Side-chain choices for a nanobody against an EthD domain-containing protein

How does a binder grip a surface where charged side chains, which prefer water, lie among small nonpolar ones that offer little to hold? This site on an EthD domain-containing protein from Diaporthales poses that problem across a largely helical face and the neighboring loop and strand.

Target sequence: MSTTPQLLVTILYPSVEGATFDLEYYNNKHLPLVAEKWGKHGLTSYYVADLRGAPGPYSIQSTIIWEGSIETFQRAATEDGAEVHADVANFSSEKPIALVGPVVKSQI

Starting nanobody (VHH) sequence: DVQLVESGGGLVQAGGSLRLSCAASGFTSDGYIAYWGRQAPGKGREWVSGISLLYDIQAYASSVKGRFTISRDNAKNTLYLQMNNLKPEDTALYYCARDTVPRGKPYEYWGQGTQVTVSS

Computed backbone of the complex, before any changes:
């Protein structure tokens, strides 16, 4: 049984007046780049939800399943994150928010 | 012109503290990543600590975690490294770096560095 922690890394893009988001670019260009850069650090899989169909503070949500400690994600996002961060301008007018937490319960 | 100027290095005895500064000028934006690296004599560059301005998070190499603290003053466009409980193994030329060009590929712009020497 593995003792490696798991994280949920949730990336949220604000839904503010005038905001734009190119979901096709995000799905087809940005996320493959993220997987390429962060797969070796702990990223295993991700889910993308389109929230634009309802009122709320966020337009797009991505939740990444991460194998590793919070420190491994922090390291990936700082040490090996420059291309990922720079690419945001190609699909989003808004700076994302990251929510990171260790998984404390899962059920399949 | 883009410029990074490190300062605050010096000679300090083991157990002591130093605070490094990295003043940035000529950048058109704040960028997304800023970090400190170091190079000891006869060794390659080692990543020490970084900060993601996009996600507002910090990270540290295991060799310095708990002893060093990275921070940034946005109003002064200055990156800091507070180094406590210094050890002889921390002796190195310390550089700050940040990204300035988002398109194409990441690049590192390094200042000339500031020398930190820790005597036993």
């Amino acid at each position: 049984m593995s003792t490696t922690p798991q994280l949920l890394v949730t990336i949220l893009y604000p839904s503010v007046e005038g905001a734009t988001f190119d979901l096709e670019y995000y799905n087809n260009k940005h996320l493959p780049l993220v997987a390429e850069k962060w797969g070796k650090h702990g990223l295993t899989s991700y889910y993308v939800a389109d929230l634009r169909g309802a009122p709320g503070p966020y337009s797009i949500q991505s939740t990444i399943i991460w194998e590793g400690s919070i420190e491994t994600f922090q390291r990936a996002a700082t040490e090996d994150g420059a291309e990922v961060h720079a690419d945001v301008a190609n699909f989003s007018s808004e700076k994302p928010i990251a929510l990171v937490g260790p998984v404390v319960k899962s059920q399949i | 012109d883009v410029q990074l100027v490190e300062s605050g290095g010096g000679l300090v005895q083991a157990g002591g503290s130093l605070r490094l500064s990295c003043a940035a000028s000529g950048f058109t934006s704040d960028g997304y990543i800023a970090y400190w690296g170091r190079q000891a004599p006869g060794k390659g560059r080692e990543w020490v600590s970084g900060i993601s301005l996009l996600y507002d998070i910090q990270a540290y190499a295991s060799s310095v975690k708990g002893r060093f603290t990275i921070s940034r003053d946005n109003a002064k466009n200055t990156l800091y490294l507070q180094m406590n409980n210094l050890k002889p193994e921390d002796t190195a030329l310390y550089y700050c770096a940040r990204d300035t060009v988002p398109r194409g590929k990441p690049y590192e712009y390094w200042g000339q560095g500031t020398q930190v020497t820790v005597s036993s």

All structures here, and all verdicts on whether binding rises, falls or holds, come from computation rather than measurement. Residues are numbered sequentially along each chain, not by an antibody scheme.

At the start, the binder's CDR2 loop meets target H85, K95 and P96, CDR1 lies along the helical face, and CDR3 reaches target E83. The framework covers the stretch from target E71 to E79. Each candidate adds mutations to the incumbent, the best binder so far, and is compared with it.

What do S52L and Y55S, both in CDR2, do together?

Result: The pair is disfavored by the calculation. In the incumbent, S52 hydrogen-bonds to target H85, while Y55 nestles against target I11, W38, A77, H85 and A98. The candidate cannot be placed reliably, so loss of either interaction is only a possible cause.

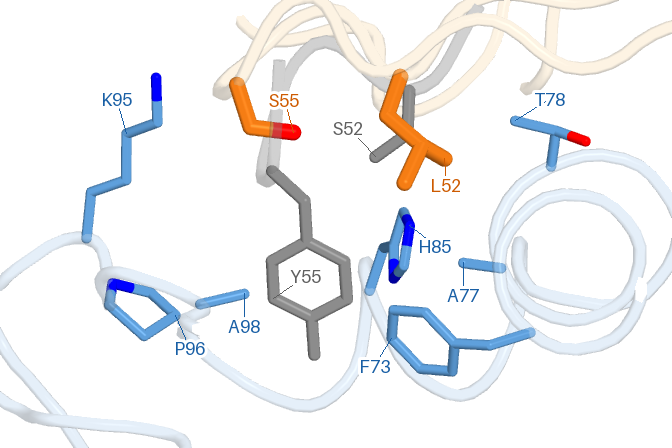
S52L and Y55S are laid onto the incumbent's pose near target H85, P96 and A98, with old side chains gray, new ones orange and target residues blue. Throughout, dashed lines are the polar contacts of just the one model drawn; the text follows the consensus of the predictions, so the two can differ.

How does Y55W in CDR2 fare alongside K105Y in CDR3?

Result: Predicted binding is about the same, and the incumbent stays. The larger W55 keeps the tyrosine's partners, adds target F73 and hydrogen-bonds to the backbone of target P96. However, binder L53 loses its backbone hydrogen bond to target K95, and position 105 gives up a glancing contact with target E83. Gains and losses may cancel.

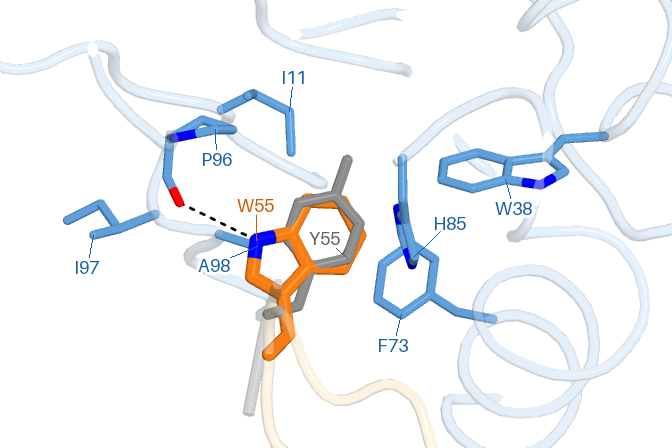
Y55W is shown with target I11, W38, F73, H85 and P96.

What follows from D56S and Q58H in CDR2?

Result: This candidate underperforms in silico. Beforehand, D56 forms a salt bridge with target K95, and Q58 just brushes target Q74. Serine cannot supply that charge, but without a dependable model of the complex the cause remains open.

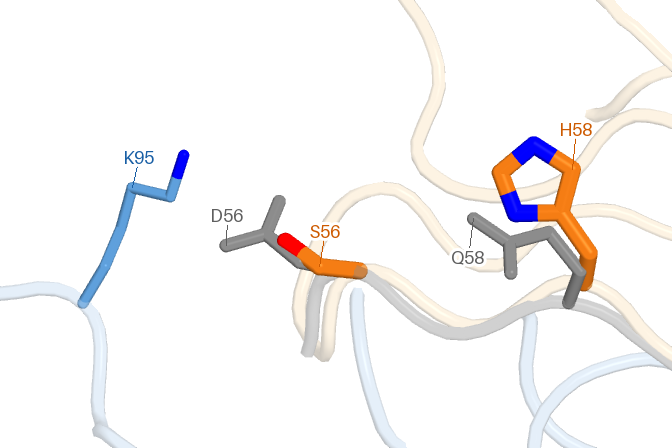
D56S and Q58H appear with target K95.

How does CDR2 respond to S52E with Y55G?

Result: These mutations are predicted to impair binding. No trustworthy pose emerges. Glycine removes the ring that lay against target I11 and W38, and glutamate may be too long to reproduce the serine's hydrogen bond to target H85. Either could be responsible.

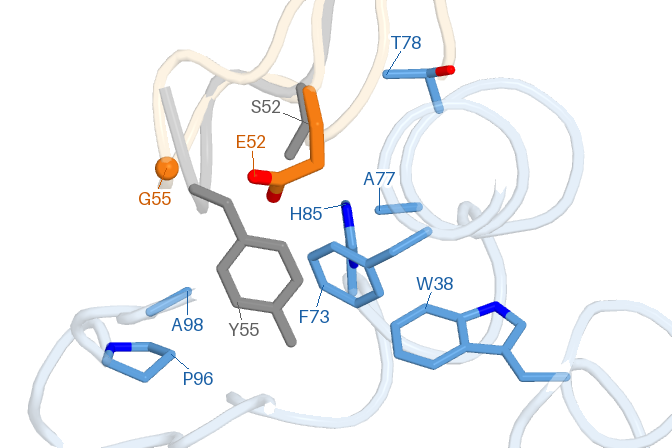
S52E and Y55G are overlaid on the incumbent's pose beside target W38, H85 and A98.

What does P106K do in CDR3?

Result: The calculation strongly favors it, and it becomes the incumbent. Like the proline, K106 rests against target E83, and binder V101 now joins it there. A positive charge suits this acidic neighbor, but no salt bridge appears. Removing proline's backbone constraint may instead let the loop settle more closely.

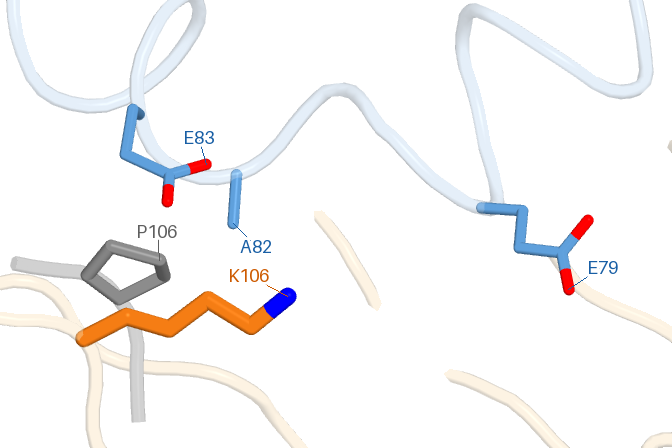
P106K is shown with target E79, A82 and E83.

What happens with Y55L in CDR2 and E108T in CDR3?

Result: The candidate outperforms the incumbent in silico, so both mutations carry forward. L55 keeps target H85 and A98, gives up target I11 and W38, and picks up target P96. Binder Y32 gains contact with target A86, and binder L54 gains a backbone hydrogen bond to target K95. Leucine may seat CDR2 better while remaining hydrophobic. Position 108 has no stable contact either way, but removing a negative charge could also help against an acidic site.

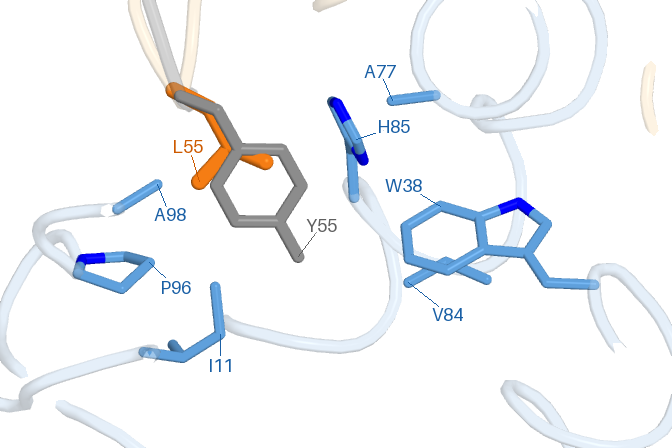
Y55L sits among target I11, W38, H85, P96 and A98.

How do I33L in CDR1 and L54W in CDR2 compare with the incumbent?

Result: They are heavily disfavored by the calculation. L33 keeps target T78, G81 and A82 but loses target H85. W54 retains the leucine's neighbors without its backbone hydrogen bond to target K95, and the salt bridge from binder D56 also disappears. Altered branching, the bulky indole or both may disturb the fit.

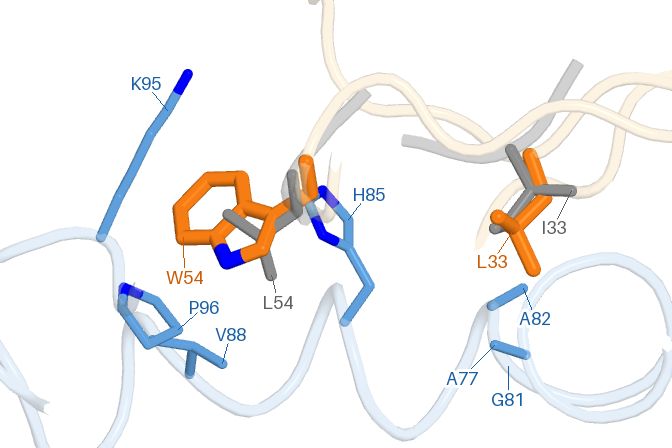
I33L and L54W are drawn with target A82, H85, V88 and K95.

What is the effect of I33V in CDR1 with G104I in CDR3?

Result: Predicted binding is impaired. Valine, a carbon shorter than isoleucine, no longer reaches target H85, although binder I57 gains target A77. Position 104 only grazes target E83 before and after. Reduced packing at 33 is a plausible cause, as is lost glycine flexibility at 104.

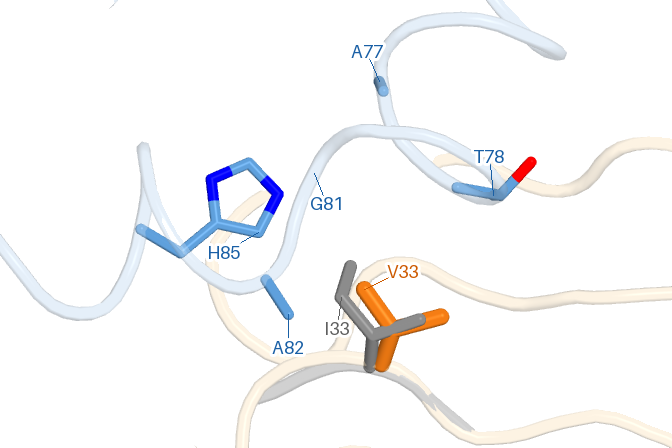
I33V appears beside target T78, G81, A82 and H85.

Does D99E in CDR3 change anything?

Result: The calculation shows no clear preference, and the mutation is set aside. Glutamate preserves the charge, but contact with target A82 becomes marginal, and binder L54 loses its backbone hydrogen bond to target K95. Neither interaction seems decisive here.

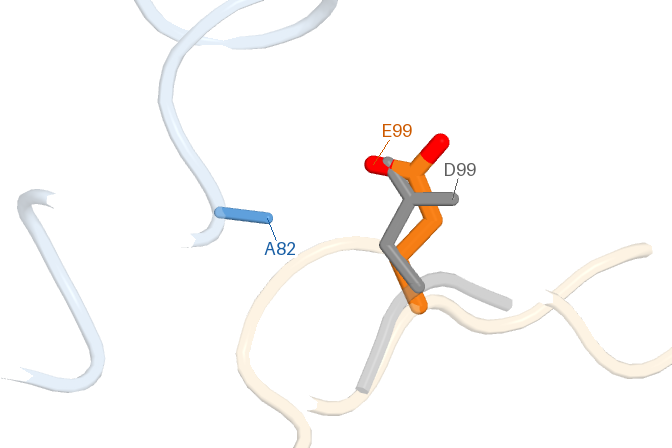
D99E is shown with target A82.

What about K106V in CDR3?

Result: It performs about equally in silico, so K106 stays. Valine lies against target A82 and E83 just as lysine does. The positive charge therefore looks dispensable, which suggests that the earlier gain comes from replacing proline.

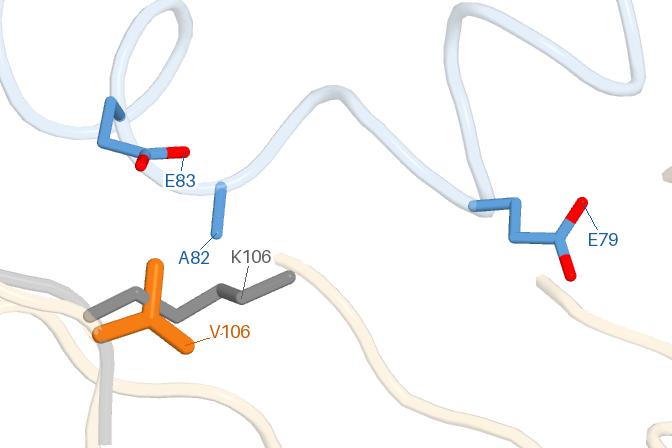
K106V is drawn near target E79, A82 and E83.

How do L54E and D56W in CDR2 fare?

Result: They are predicted to impair binding severely. L54 fits against target H85, V88, K95 and P96, whereas E54 only skims that lysine. W56 loses the salt bridge and finds no lasting partner. Binder I33 also parts from target H85, and binder D99 from target A82. A carboxylate is costly to bury and probably suits the leucine's niche poorly.

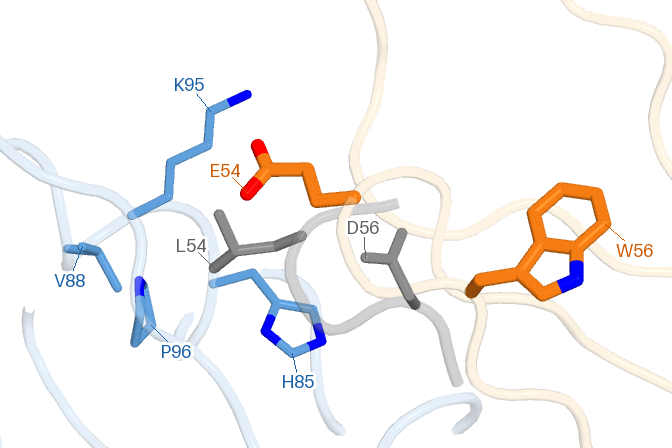
L54E and D56W appear with target H85, V88, K95 and P96.

What does the CDR2 mutation D56M do alone?

Result: Predicted binding is essentially preserved, and the incumbent remains. Methionine forfeits the salt bridge to target K95 and makes no consistent contact. Binder Y32 loses target A86, and binder L54 its backbone hydrogen bond. The bridge thus seems optional, and its loss alone is unlikely to explain the earlier setbacks.

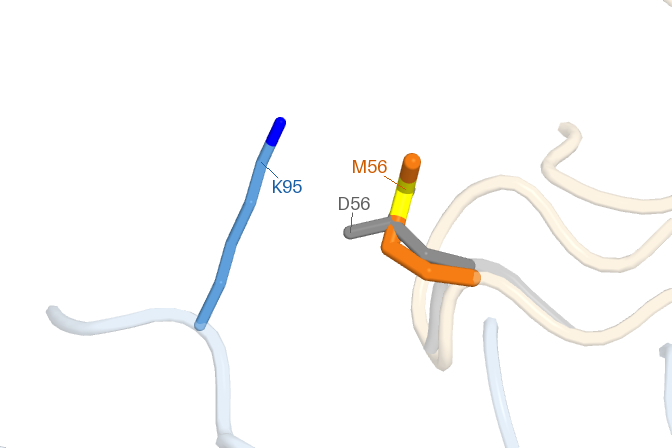
D56M is shown beside target K95.

And I33A alone, in CDR1?

Result: Alanine underperforms in silico. I33 spans target T78, G81, A82 and H85, while A33 scarcely reaches the threonine. Binder L54 also loses its backbone hydrogen bond. New contacts from binder Y32 to target A82 and binder K106 to the backbone of target E79 apparently fail to compensate. The small helix residues probably leave space that needs a larger side chain.

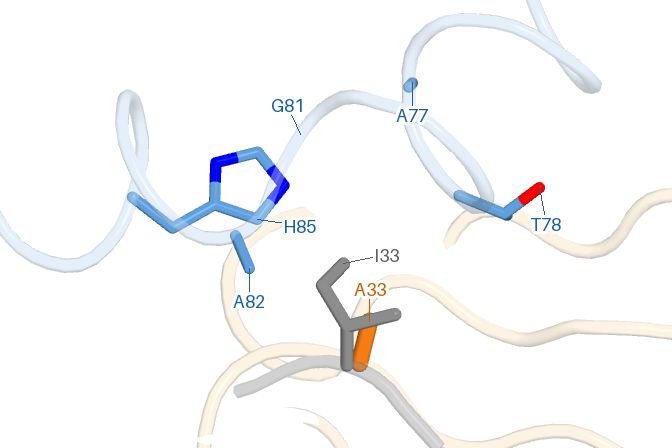
I33A is drawn with target T78, G81, A82 and H85.

What comes of pairing G31V in CDR1 with D99E in CDR3?

Result: The pair is favored by the calculation and enters the incumbent. The contacts do not explain why: position 31 has no persistent partner either way, E99 loosens contact with target A82, and binder D56 loses its salt bridge. Since D99E alone is neutral, G31V or the combination seems responsible, perhaps by stiffening CDR1.

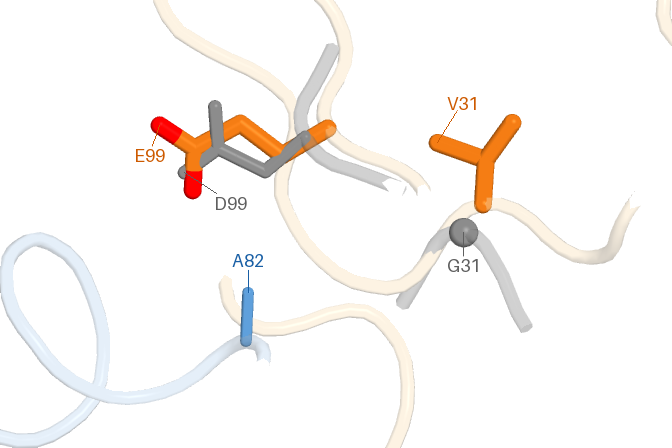
G31V and D99E appear with target A82.

How does L54K with Q58Y affect CDR2?

Result: The calculation disfavors this candidate. K54 abandons the leucine's contacts with target H85, K95 and P96, while Y58, like the glutamine, hardly engages target Q74. Binder Y32 and I57 gain target A82 and A77 respectively, but framework W47 loses target E79. Charge at 54 again looks unsuitable, here possibly through repulsion by target K95.

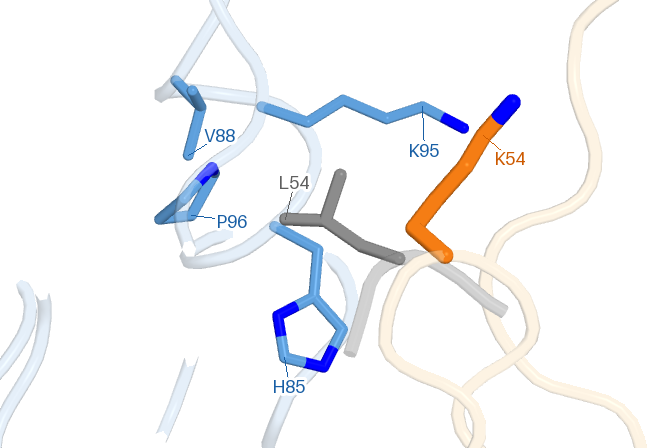
L54K is shown with target H85, V88, K95 and P96.

What happens when I33L in CDR1 accompanies L54F in CDR2?

Result: The combination is predicted to impair binding. Both positions keep their contacts, L33 adds target E79, F54 adds target V88, and binder Y32 adds target A82. These contacts do not account for the decline, and they show that touching more residues need not mean a better fit.

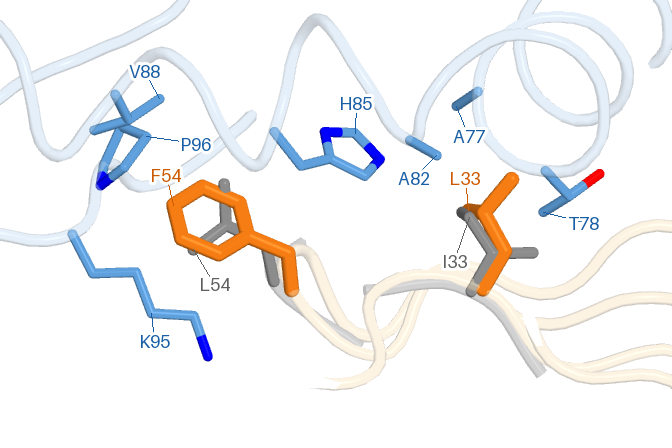
I33L and L54F are drawn with target T78, A82, H85, V88 and K95.

The best design overall carries G31V, Y55L, D99E, P106K and E108T. It far outperforms the start in silico, and its interface is modelled with confidence.

Final sequence: DVQLVESGGGLVQAGGSLRLSCAASGFTSDVYIAYWGRQAPGKGREWVSGISLLLDIQAYASSVKGRFTISRDNAKNTLYLQMNNLKPEDTALYYCARETVPRGKKYTYWGQGTQVTVSS

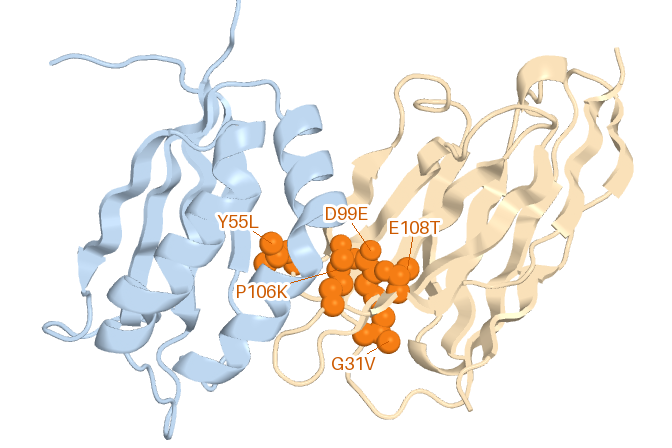
The whole final complex shows the target in pale blue and the binder in pale orange, with side chains that differ from the start as orange spheres.

For this target, the predictions favor medium-sized aliphatic side chains at the center of the interface: binder I33 over target T78, G81 and A82, binder L54 against target H85, K95 and P96, and binder L55 beside target H85. In CDR3, they prefer lysine or valine to proline at 106, which joins binder V101 at target A82 and E83. They also favor binder V31 with E99, for unclear reasons.

Binder S52 keeps its hydrogen bond to target H85. Binder Y32, W47, I57 and A59 add packing, and binder K65 forms a salt bridge with target E71, though no candidate varies these five. The charge at binder position 56 appears optional.

The calculations argue against shrinking binder position 33. They also discourage leucine at 33, charged or aromatic residues at 54, and a larger residue at 52 combined with a tiny one at 55, although these warnings rest on paired mutations.